Point swaps in a 70-residue minibinder against a Streptomyces beta-trefoil lectin domain

Target, a ricin-type beta-trefoil lectin domain protein from Streptomyces sp. NBC_00102: MKNLKNMKSEKNAGAKKNGLRTLGLGAAGALALTALVSGTTPASAASYTSFKNAHTGLCLAGATDRTVSQYSCSTQDSAAIAWTLTNNVAPFPFGMLKNSKTGMCLDTNGADVYLSGCVSEDAGQSWWFNGDKVVSLLNGRSLTGWNADGVAVVADGEADVLNKQRWSW

Starting binder, a 70-residue helical minibinder: MSEPLRRYYEAYERIEASDLPLREKLRLLKEAKEEALRGAKSERDRAHILAFYKASRDNFIEAYERSGGQ

Structure prediction before any mutation:
Amino acid sequence: MKNLKNMKSEKNAGAKKNGLRTLGLGAAGALALTALVSGTTPASAASYTSFKNAHTGLCLAGATDRTVSQYSCSTQDSAAIAWTLTNNVAPFPFGMLKNSKTGMCLDTNGADVYLSGCVSEDAGQSWWFNGDKVVSLLNGRSLTGWNADGVAVVADGEADVLNKQRWSW
Amino acid sequence: MSEPLRRYYEAYERIEASDLPLREKLRLLKEAKEEALRGAKSERDRAHILAFYKASRDNFIEAYERSGGQ
Repeated sequence: MKNLKNMKSEKNAGAKKNGLRTLGLGAAGALALTALVSGTTPASAASYTSFKNAHTGLCLAGATDRTVSQYSCSTQDSAAIAWTLTNNVAPFPFGMLKNSKTGMCLDTNGADVYLSGCVSEDAGQSWWFNGDKVVSLLNGRSLTGWNADGVAVVADGEADVLNKQRWSW
Repeated sequence: MSEPLRRYYEAYERIEASDLPLREKLRLLKEAKEEALRGAKSERDRAHILAFYKASRDNFIEAYERSGGQ
């Protein structure tokens, strides 16, 4: 299974097209590296990733009551901010995000964001890792860090939420 | 991921990597969306394609604006 850091690298390589040709070896933007991490064991023990919001500086977190919010990225509750990409087909930057603490998947009803039991091909649990954005395949809205620690999906440009919809992982 | 969405993503990737001007990229992206929708077999598949199309189009416009209108 391809980890989220590899997928982020593919997205970043694509997002940097304006300044340079594809980086070849860089950031798994290389054709063979990104498409075919085949035959190697995914970094399973270290294959989880955290998502840090560019506006709040906090990390996407899941709780056992199914709420999704943001915690300090240095939280001692490290499993709460750890996510694993699942139900994906390399090299496509799509998949489900499984929370390591709860075993449940990131889900949306089109505005609210929460955890649910993982259901393959549920559009609300399907995400596109698009450069610095995490885009719901339910409606094309982007994962957004609101206010102190809230999380929702919001349309691009509609709310002028520049850094609030950008994440690093 | 459904086959029509997969084909759309592959087309998006080719269009993104091209040296074409924004107008041509948007035209080809719209054509790719329309072809993927013809292959869609459910309302869910159509929603996936349309959501991806919206975000893909915004990517191209954002890249153009960052380049100063190149």

Domains of this family typically bind sugars. The patch that matters here is mixed. It has a greasy, aromatic part built from the target's F92, P93, F94 and W128, with L23 nearby. Next to that is a loop carrying L137 and L138, then small or polar residues such as A123, S126, N130, N139 and G140. Charge is scattered around it: E121 and D156 are acidic, K133 is basic.

Everything below is computed: the structures are predicted, and "better" or "worse" comes from a model's score of the predicted interface, not from a lab measurement. Whether any of these designs binds in reality is unknown. Each swap is made on the running best and kept only if the prediction improves, so try calling each one before reading on. The starting binder has no reliably predicted placement on the target, so its own contacts can't be described.

The first design is Y9->N, in helix 1 of the binder. Tyrosine is large and aromatic, asparagine small and polar, but what Y9 touches at this stage isn't known. In the presence of Y9->N, binding to the target appears diminished in the prediction, so Y9 stays. The new design has no dependable placement either, so contacts can't explain the drop. A plausible guess is that losing an aromatic ring hurts near a surface this rich in aromatics.

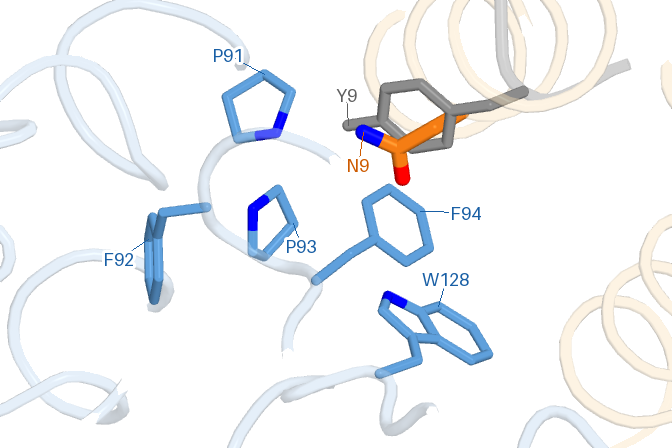
Binder swap Y9->N, with the old side chain in gray, the new one in orange, and target residues P91, F92, P93, F94 and W128 in blue. Here and below, any dashes link polar atoms that lie close in one sampled model; the text goes by what most predictions agree on, which may be fewer bonds.

Next is D58->E, in helix 3. Both side chains are acidic, and glutamate is just one carbon longer. Again there is no trustworthy "before" contact. For the D58->E variant, the predicted strength of binding grows by a large margin, and it becomes the running best. E58 itself only grazes the target's G157. That is too little to account for such a big gain, so the cause stays open.

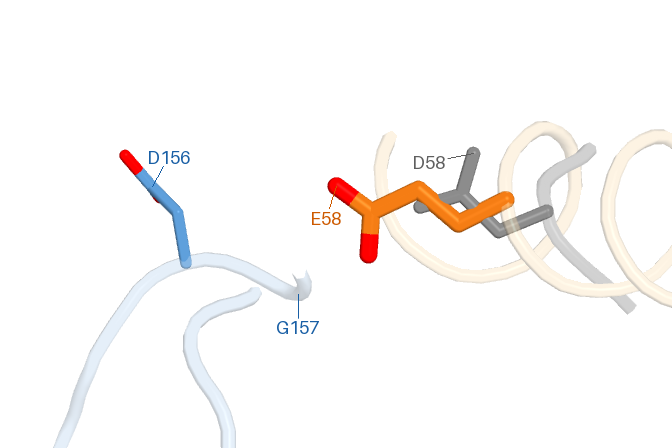
Binder swap D58->E, with target residues D156 and G157.

Now G68->R, in the loose tail after helix 3. G68 makes no lasting contact with the target, and the swap puts a long, positively charged side chain there. Relative to the running best, G68->R makes the predicted interaction with the target much weaker, and it is dropped. R68 finds no lasting partner on the target either, so the contacts don't say why.

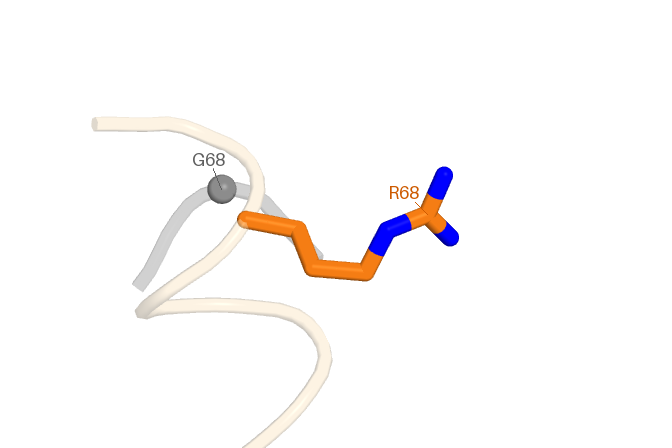
Binder swap G68->R, where no target residue is close enough to be drawn.

Then R44->L, in helix 3. R44 lies against the target's E121, a positive side chain beside a negative one. In the presence of R44->L, binding to the target appears strongly diminished by the model's reckoning, so R44 stays. L44 still touches E121 and adds A123, but elsewhere K54 loses its H-bond to the backbone of G140. The likely reason is charge: leucine can fill the space but offers E121 nothing to pair with.

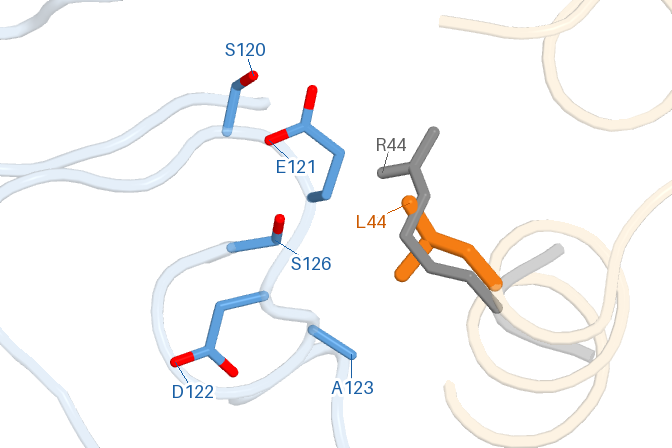
Binder swap R44->L, with target residues S120, E121, D122, A123 and S126.

Further along helix 3 comes A55->Q. A55 is a small residue resting against the target's W128 and V135, and glutamine is longer and polar. For the A55->Q variant, the predicted strength of binding shrinks, and the running best is unchanged. That may surprise you, because Q55 keeps both contacts and gains H-bonds to N130, S142, D156 and the backbone of G140. Meanwhile helix 1 loses ground: E10 comes off F92 and Y12 comes off W128. Perhaps the longer side chain takes up room the two chains need to sit close.

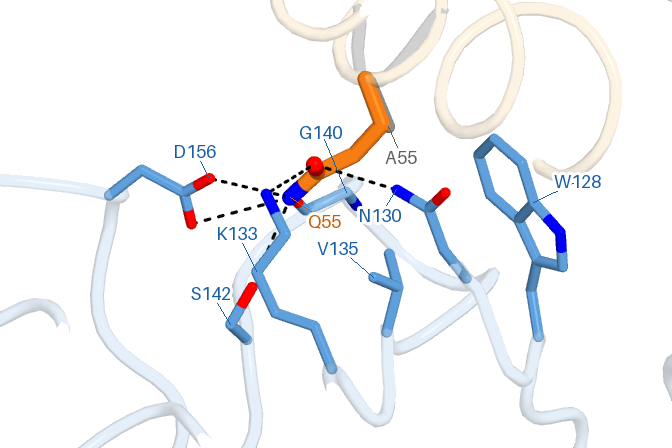
Binder swap A55->Q, the old binder laid onto the new pose, with target residues W128, N130, K133, V135, G140, S142 and D156.

The same position gets A55->W, which replaces that small contact with W128 and V135 by the bulkiest side chain available. Relative to the running best, A55->W makes the predicted interaction with the target much weaker, so A55 remains. The model no longer settles on a placement for the complex, and no new contacts can be listed. Size is the natural suspect, in line with the glutamine result.

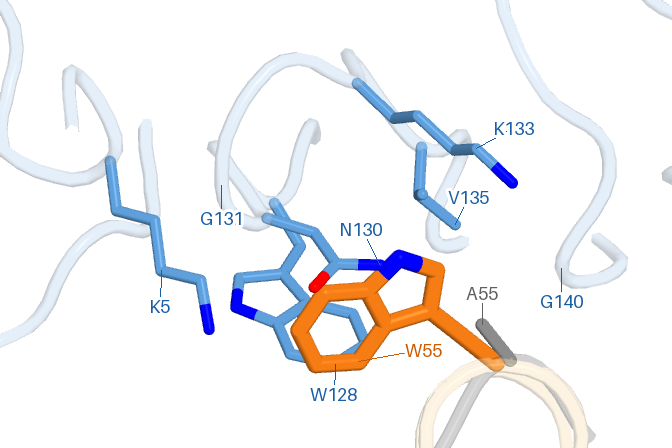
Binder swap A55->W, the variant laid onto the earlier design's pose, with target residues K5, W128, N130, G131, K133, V135 and G140.

A55->G goes the other way, trimming the methyl group that rests against W128 and V135. Glycine also tends to loosen a helix. In the presence of A55->G, binding to the target appears enhanced in the prediction, and the running best now carries D58->E and A55->G. G55 hardly meets W128 and N130. Helix 1 gives up contacts with F92, F94 and W128, while R44 and H48 both gain A123 and H48 gains an H-bond to S126. The likely reading is that less bulk at 55 lets helix 3 settle differently.

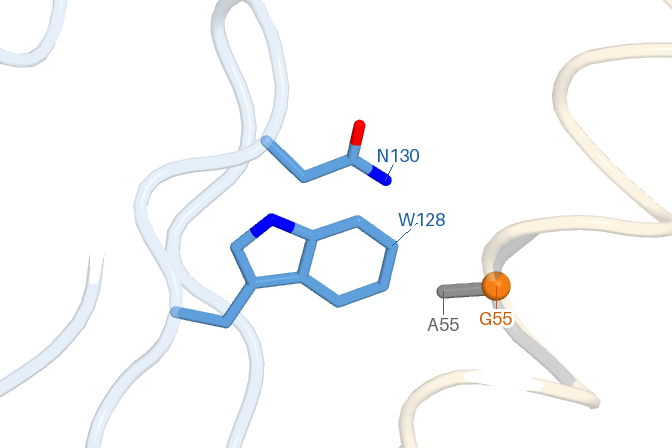
Binder swap A55->G, the old binder laid onto the new pose, with target residues W128 and N130.

With that new background, R44->L gets another try. R44 now touches E121 and A123 and H-bonds to the backbone of S120. For the R44->L variant, the predicted strength of binding shrinks sharply, and R44 is kept. L44 holds on to E121 and A123 but can't make the H-bond, and H48 and F52 each lose a contact. As before, the simplest inference is that the arginine's charge and polarity matter here, not just its bulk.

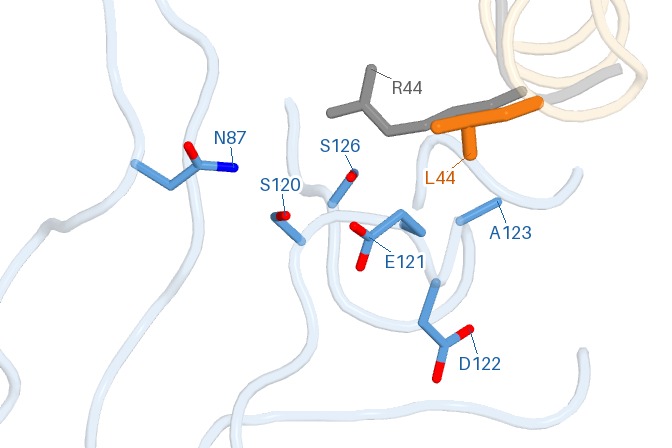
Binder swap R44->L on the updated design, with target residues N87, S120, E121, D122, A123 and S126.

Next, A51->G in helix 3. A51 sits against the target's L137, a small greasy contact. Relative to the running best, A51->G makes the predicted interaction with the target much weaker, so the alanine stays. G51 only brushes L137, N139 and G140. Y9 does pick up F94, but that doesn't rescue the design. The lost methyl probably costs some of the grip on L137, and a looser helix could add to it.

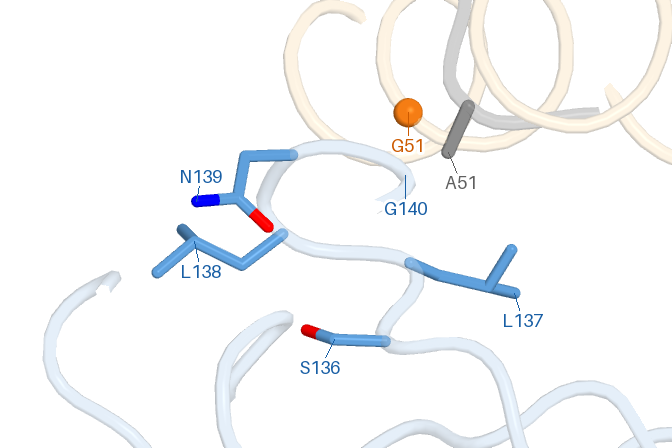
Binder swap A51->G, with target residues S136, L137, L138, N139 and G140.

K54->T is also in helix 3. K54 reaches the target's G140, lying against it and H-bonding to its backbone. In the presence of K54->T, binding to the target appears strongly diminished, again as predicted, and the swap is discarded. T54 makes no lasting contact, and R44 and H48 both lose A123. Threonine is likely too short to reach what the lysine reaches.

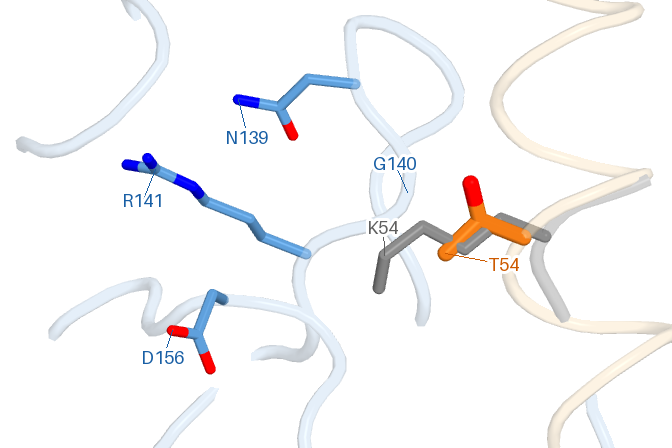
Binder swap K54->T, with target residues N139, G140, R141 and D156.

N59->A sits near the end of helix 3. N59 H-bonds to the target's N130, and alanine has no polar group in its side chain to replace that. For the N59->A variant, the predicted strength of binding shrinks by a large margin, so N59 stays. The model can't place this complex with any assurance. Losing the H-bond is the obvious candidate, though without a firm pose it remains a guess.

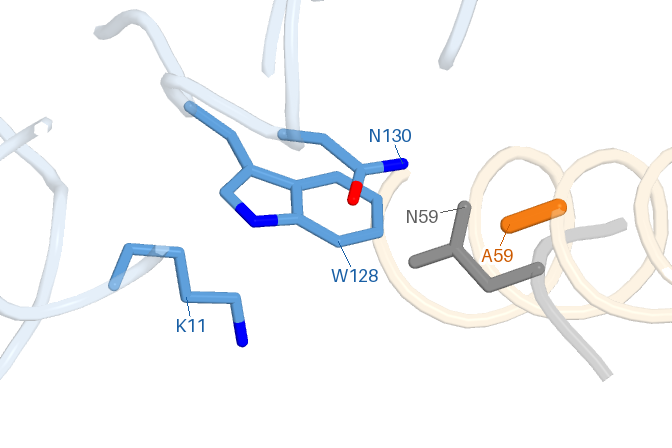
Binder swap N59->A, with target residues K11, W128 and N130.

N59->H keeps a polar side chain in front of N130 but makes it a larger ring. Relative to the running best, N59->H makes the predicted interaction with the target much weaker, and N59 is retained. H59 only skims N130 and doesn't H-bond to it. Y12 gains W128 and E58 gains an H-bond to the backbone of G157, but R44 and H48 both come away from A123. Taken with the alanine result, this suggests that the H-bond to N130 is what counts, and being polar isn't enough.

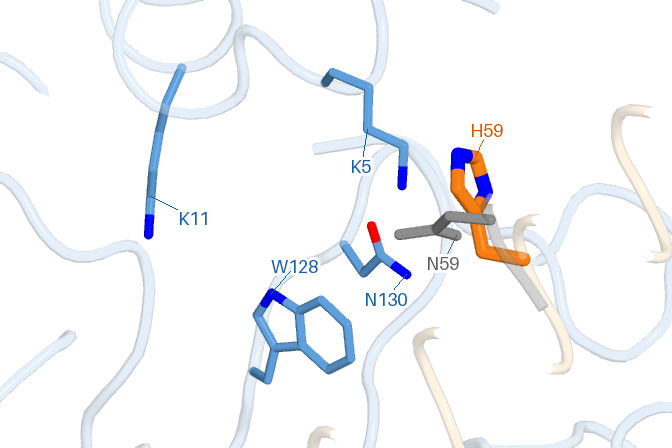
Binder swap N59->H, with target residues K5, K11, W128 and N130.

E13->D moves back to helix 1. E13 has no lasting contact with the target, and aspartate keeps the charge on a shorter side chain. In the presence of E13->D, binding to the target appears strongly diminished in the model, so E13 stays. D13 touches nothing lasting either, yet the whole pose shifts. The contacts don't explain why.

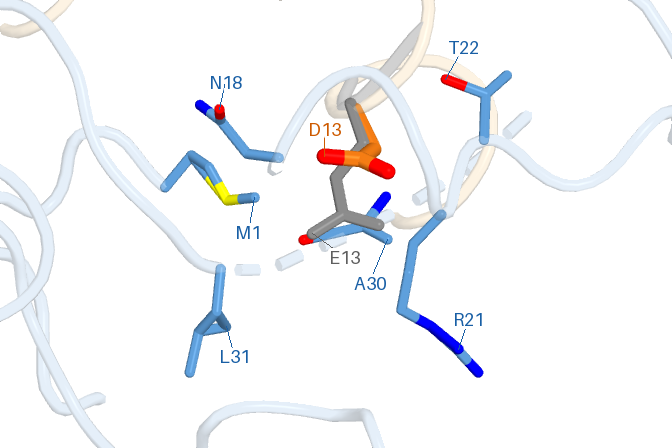
Binder swap E13->D, the old binder laid onto the new pose, with target residues M1, N18, R21, T22, A30 and L31.

A51->Y returns to the alanine resting on L137, this time replacing it with a large aromatic. For the A51->Y variant, the predicted strength of binding shrinks greatly, and the running best keeps its alanine. The model finds no placement it can stand behind. Glycine was too little here, and tyrosine is probably too much for a small side chain's spot.

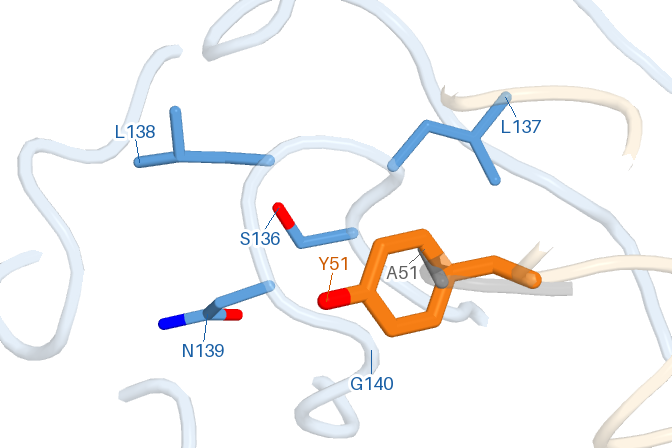
Binder swap A51->Y, with target residues S136, L137, L138, N139 and G140.

E13->R flips the charge at the helix 1 position that has no lasting target contact. Relative to the running best, E13->R makes the predicted interaction with the target much weaker, so the glutamate stays. R13 gains no lasting partner, and H48 loses A123. Since neither side chain engages the target directly, the cause is unclear from the contacts.

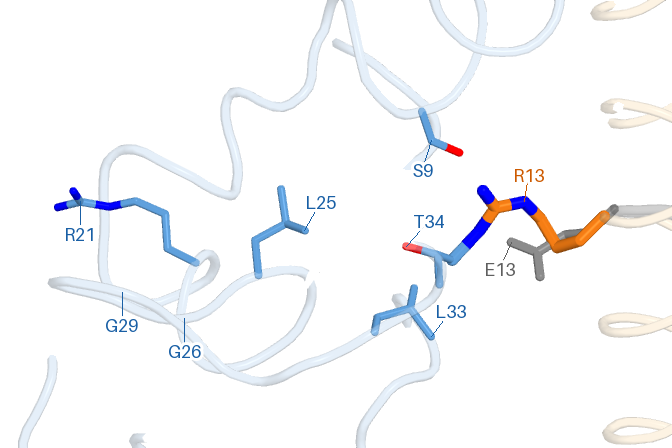
Binder swap E13->R, with target residues S9, R21, L25, G26, G29, L33 and T34.

Then F52->L, in helix 3. F52 lies against the target's F94, W128 and L137, and leucine is still greasy but smaller and not aromatic. In the presence of F52->L, binding to the target appears enhanced, as predicted, and the running best now carries D58->E, A55->G and F52->L. L52 keeps all three contacts. The pose shifts: Y9 regains F94 and E10 regains F92, while H48 lets go of S126. A slimmer side chain may leave helix 1 more room to close in.

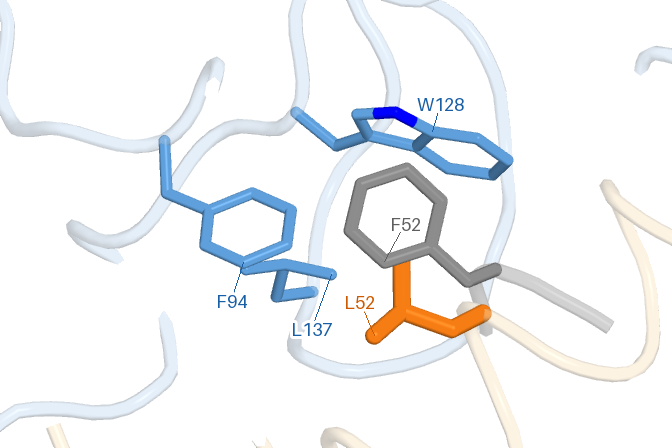
Binder swap F52->L, with target residues F94, W128 and L137.

H48->D is in helix 3 as well. H48 touches A123 and L137 and H-bonds to the backbone of L137. For the H48->D variant, the predicted strength of binding shrinks, and the histidine stays. D48 only grazes L137, and R44 drops its contact with E121. The shorter side chain probably can't cover the same ground.

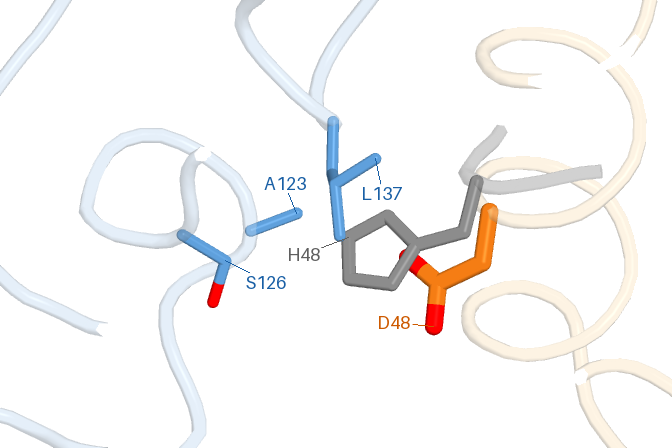
Binder swap H48->D, with target residues A123, S126 and L137.

Y9->M revisits helix 1, now with a pose to judge by. Y9 touches F92, P93, F94 and W128, and methionine is greasy and flexible but has no ring. Relative to the running best, Y9->M makes the predicted interaction with the target weaker, so Y9 stays. M9 keeps F92 and F94 but loses P93 and W128, the pose shifts, and E10 comes off F92. With the asparagine result, this hints that the aromatic ring is worth having here.

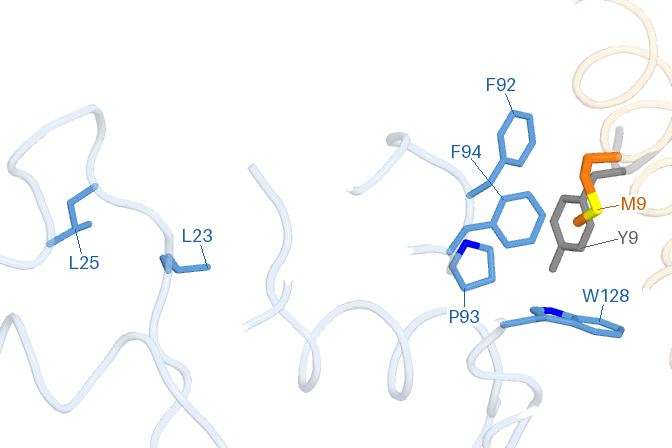
Binder swap Y9->M, with target residues L23, L25, F92, P93, F94 and W128.

That leaves the design with D58->E, A55->G and F52->L as the overall best, predicted to be far better than the start and with a confidently modelled interface.

Final binder: MSEPLRRYYEAYERIEASDLPLREKLRLLKEAKEEALRGAKSERDRAHILALYKGSRENFIEAYERSGGQ

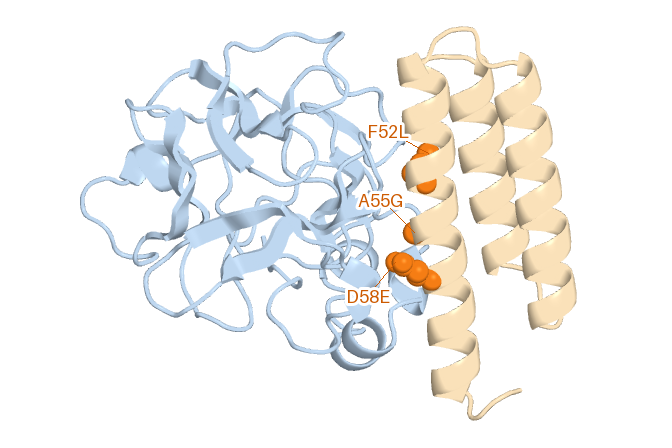
The whole final complex, with the target in pale blue, the binder in pale orange, and the side chains that differ from the start as orange spheres.

So what does this target want from a binder? The predictions favor two helices working side by side, each with its own job.

Helix 1 covers the aromatic part. Y9 is its center, against F92, P93, F94 and W128, with M1, R6 and E10 around F92 and Y12 on L23. Keep an aromatic at 9: a small polar residue and a flexible greasy one both score worse.

Helix 3 does the more exacting work. At 52 the predictions favor a medium greasy side chain, and leucine beats phenylalanine while holding the same three target residues. At 51 they favor alanine, since both glycine and tyrosine lose heavily. At 55, smaller is better: glycine beats alanine, and glutamine and tryptophan fall behind it, even though glutamine gains H-bonds. More contacts don't guarantee a better design.

The polar positions look just as demanding. Keep a positive, H-bonding side chain at 44, near E121; leucine fails there in two backgrounds. Keep a long positive one at 54, which reaches G140 in earlier designs and forms a salt bridge with D156 in the final one. Keep asparagine at 59 for its H-bond to N130, and histidine at 48 for A123 and L137. E62 pairs with K133 in the final model, which fits its charge, though no swap tests it.

Some lessons come without a mechanism. Glutamate at 58 is strongly favored over aspartate, glutamate at 13 over aspartate or arginine, and glycine at 68 over arginine, yet none of these is explained by direct contacts. Treat them as observations to respect, not rules to extend. In short, the predictions advise against bulk at 51 and 55, against trading away the charge at 44 or the reach at 54, and against assuming that a residue is free to change just because it doesn't touch the target.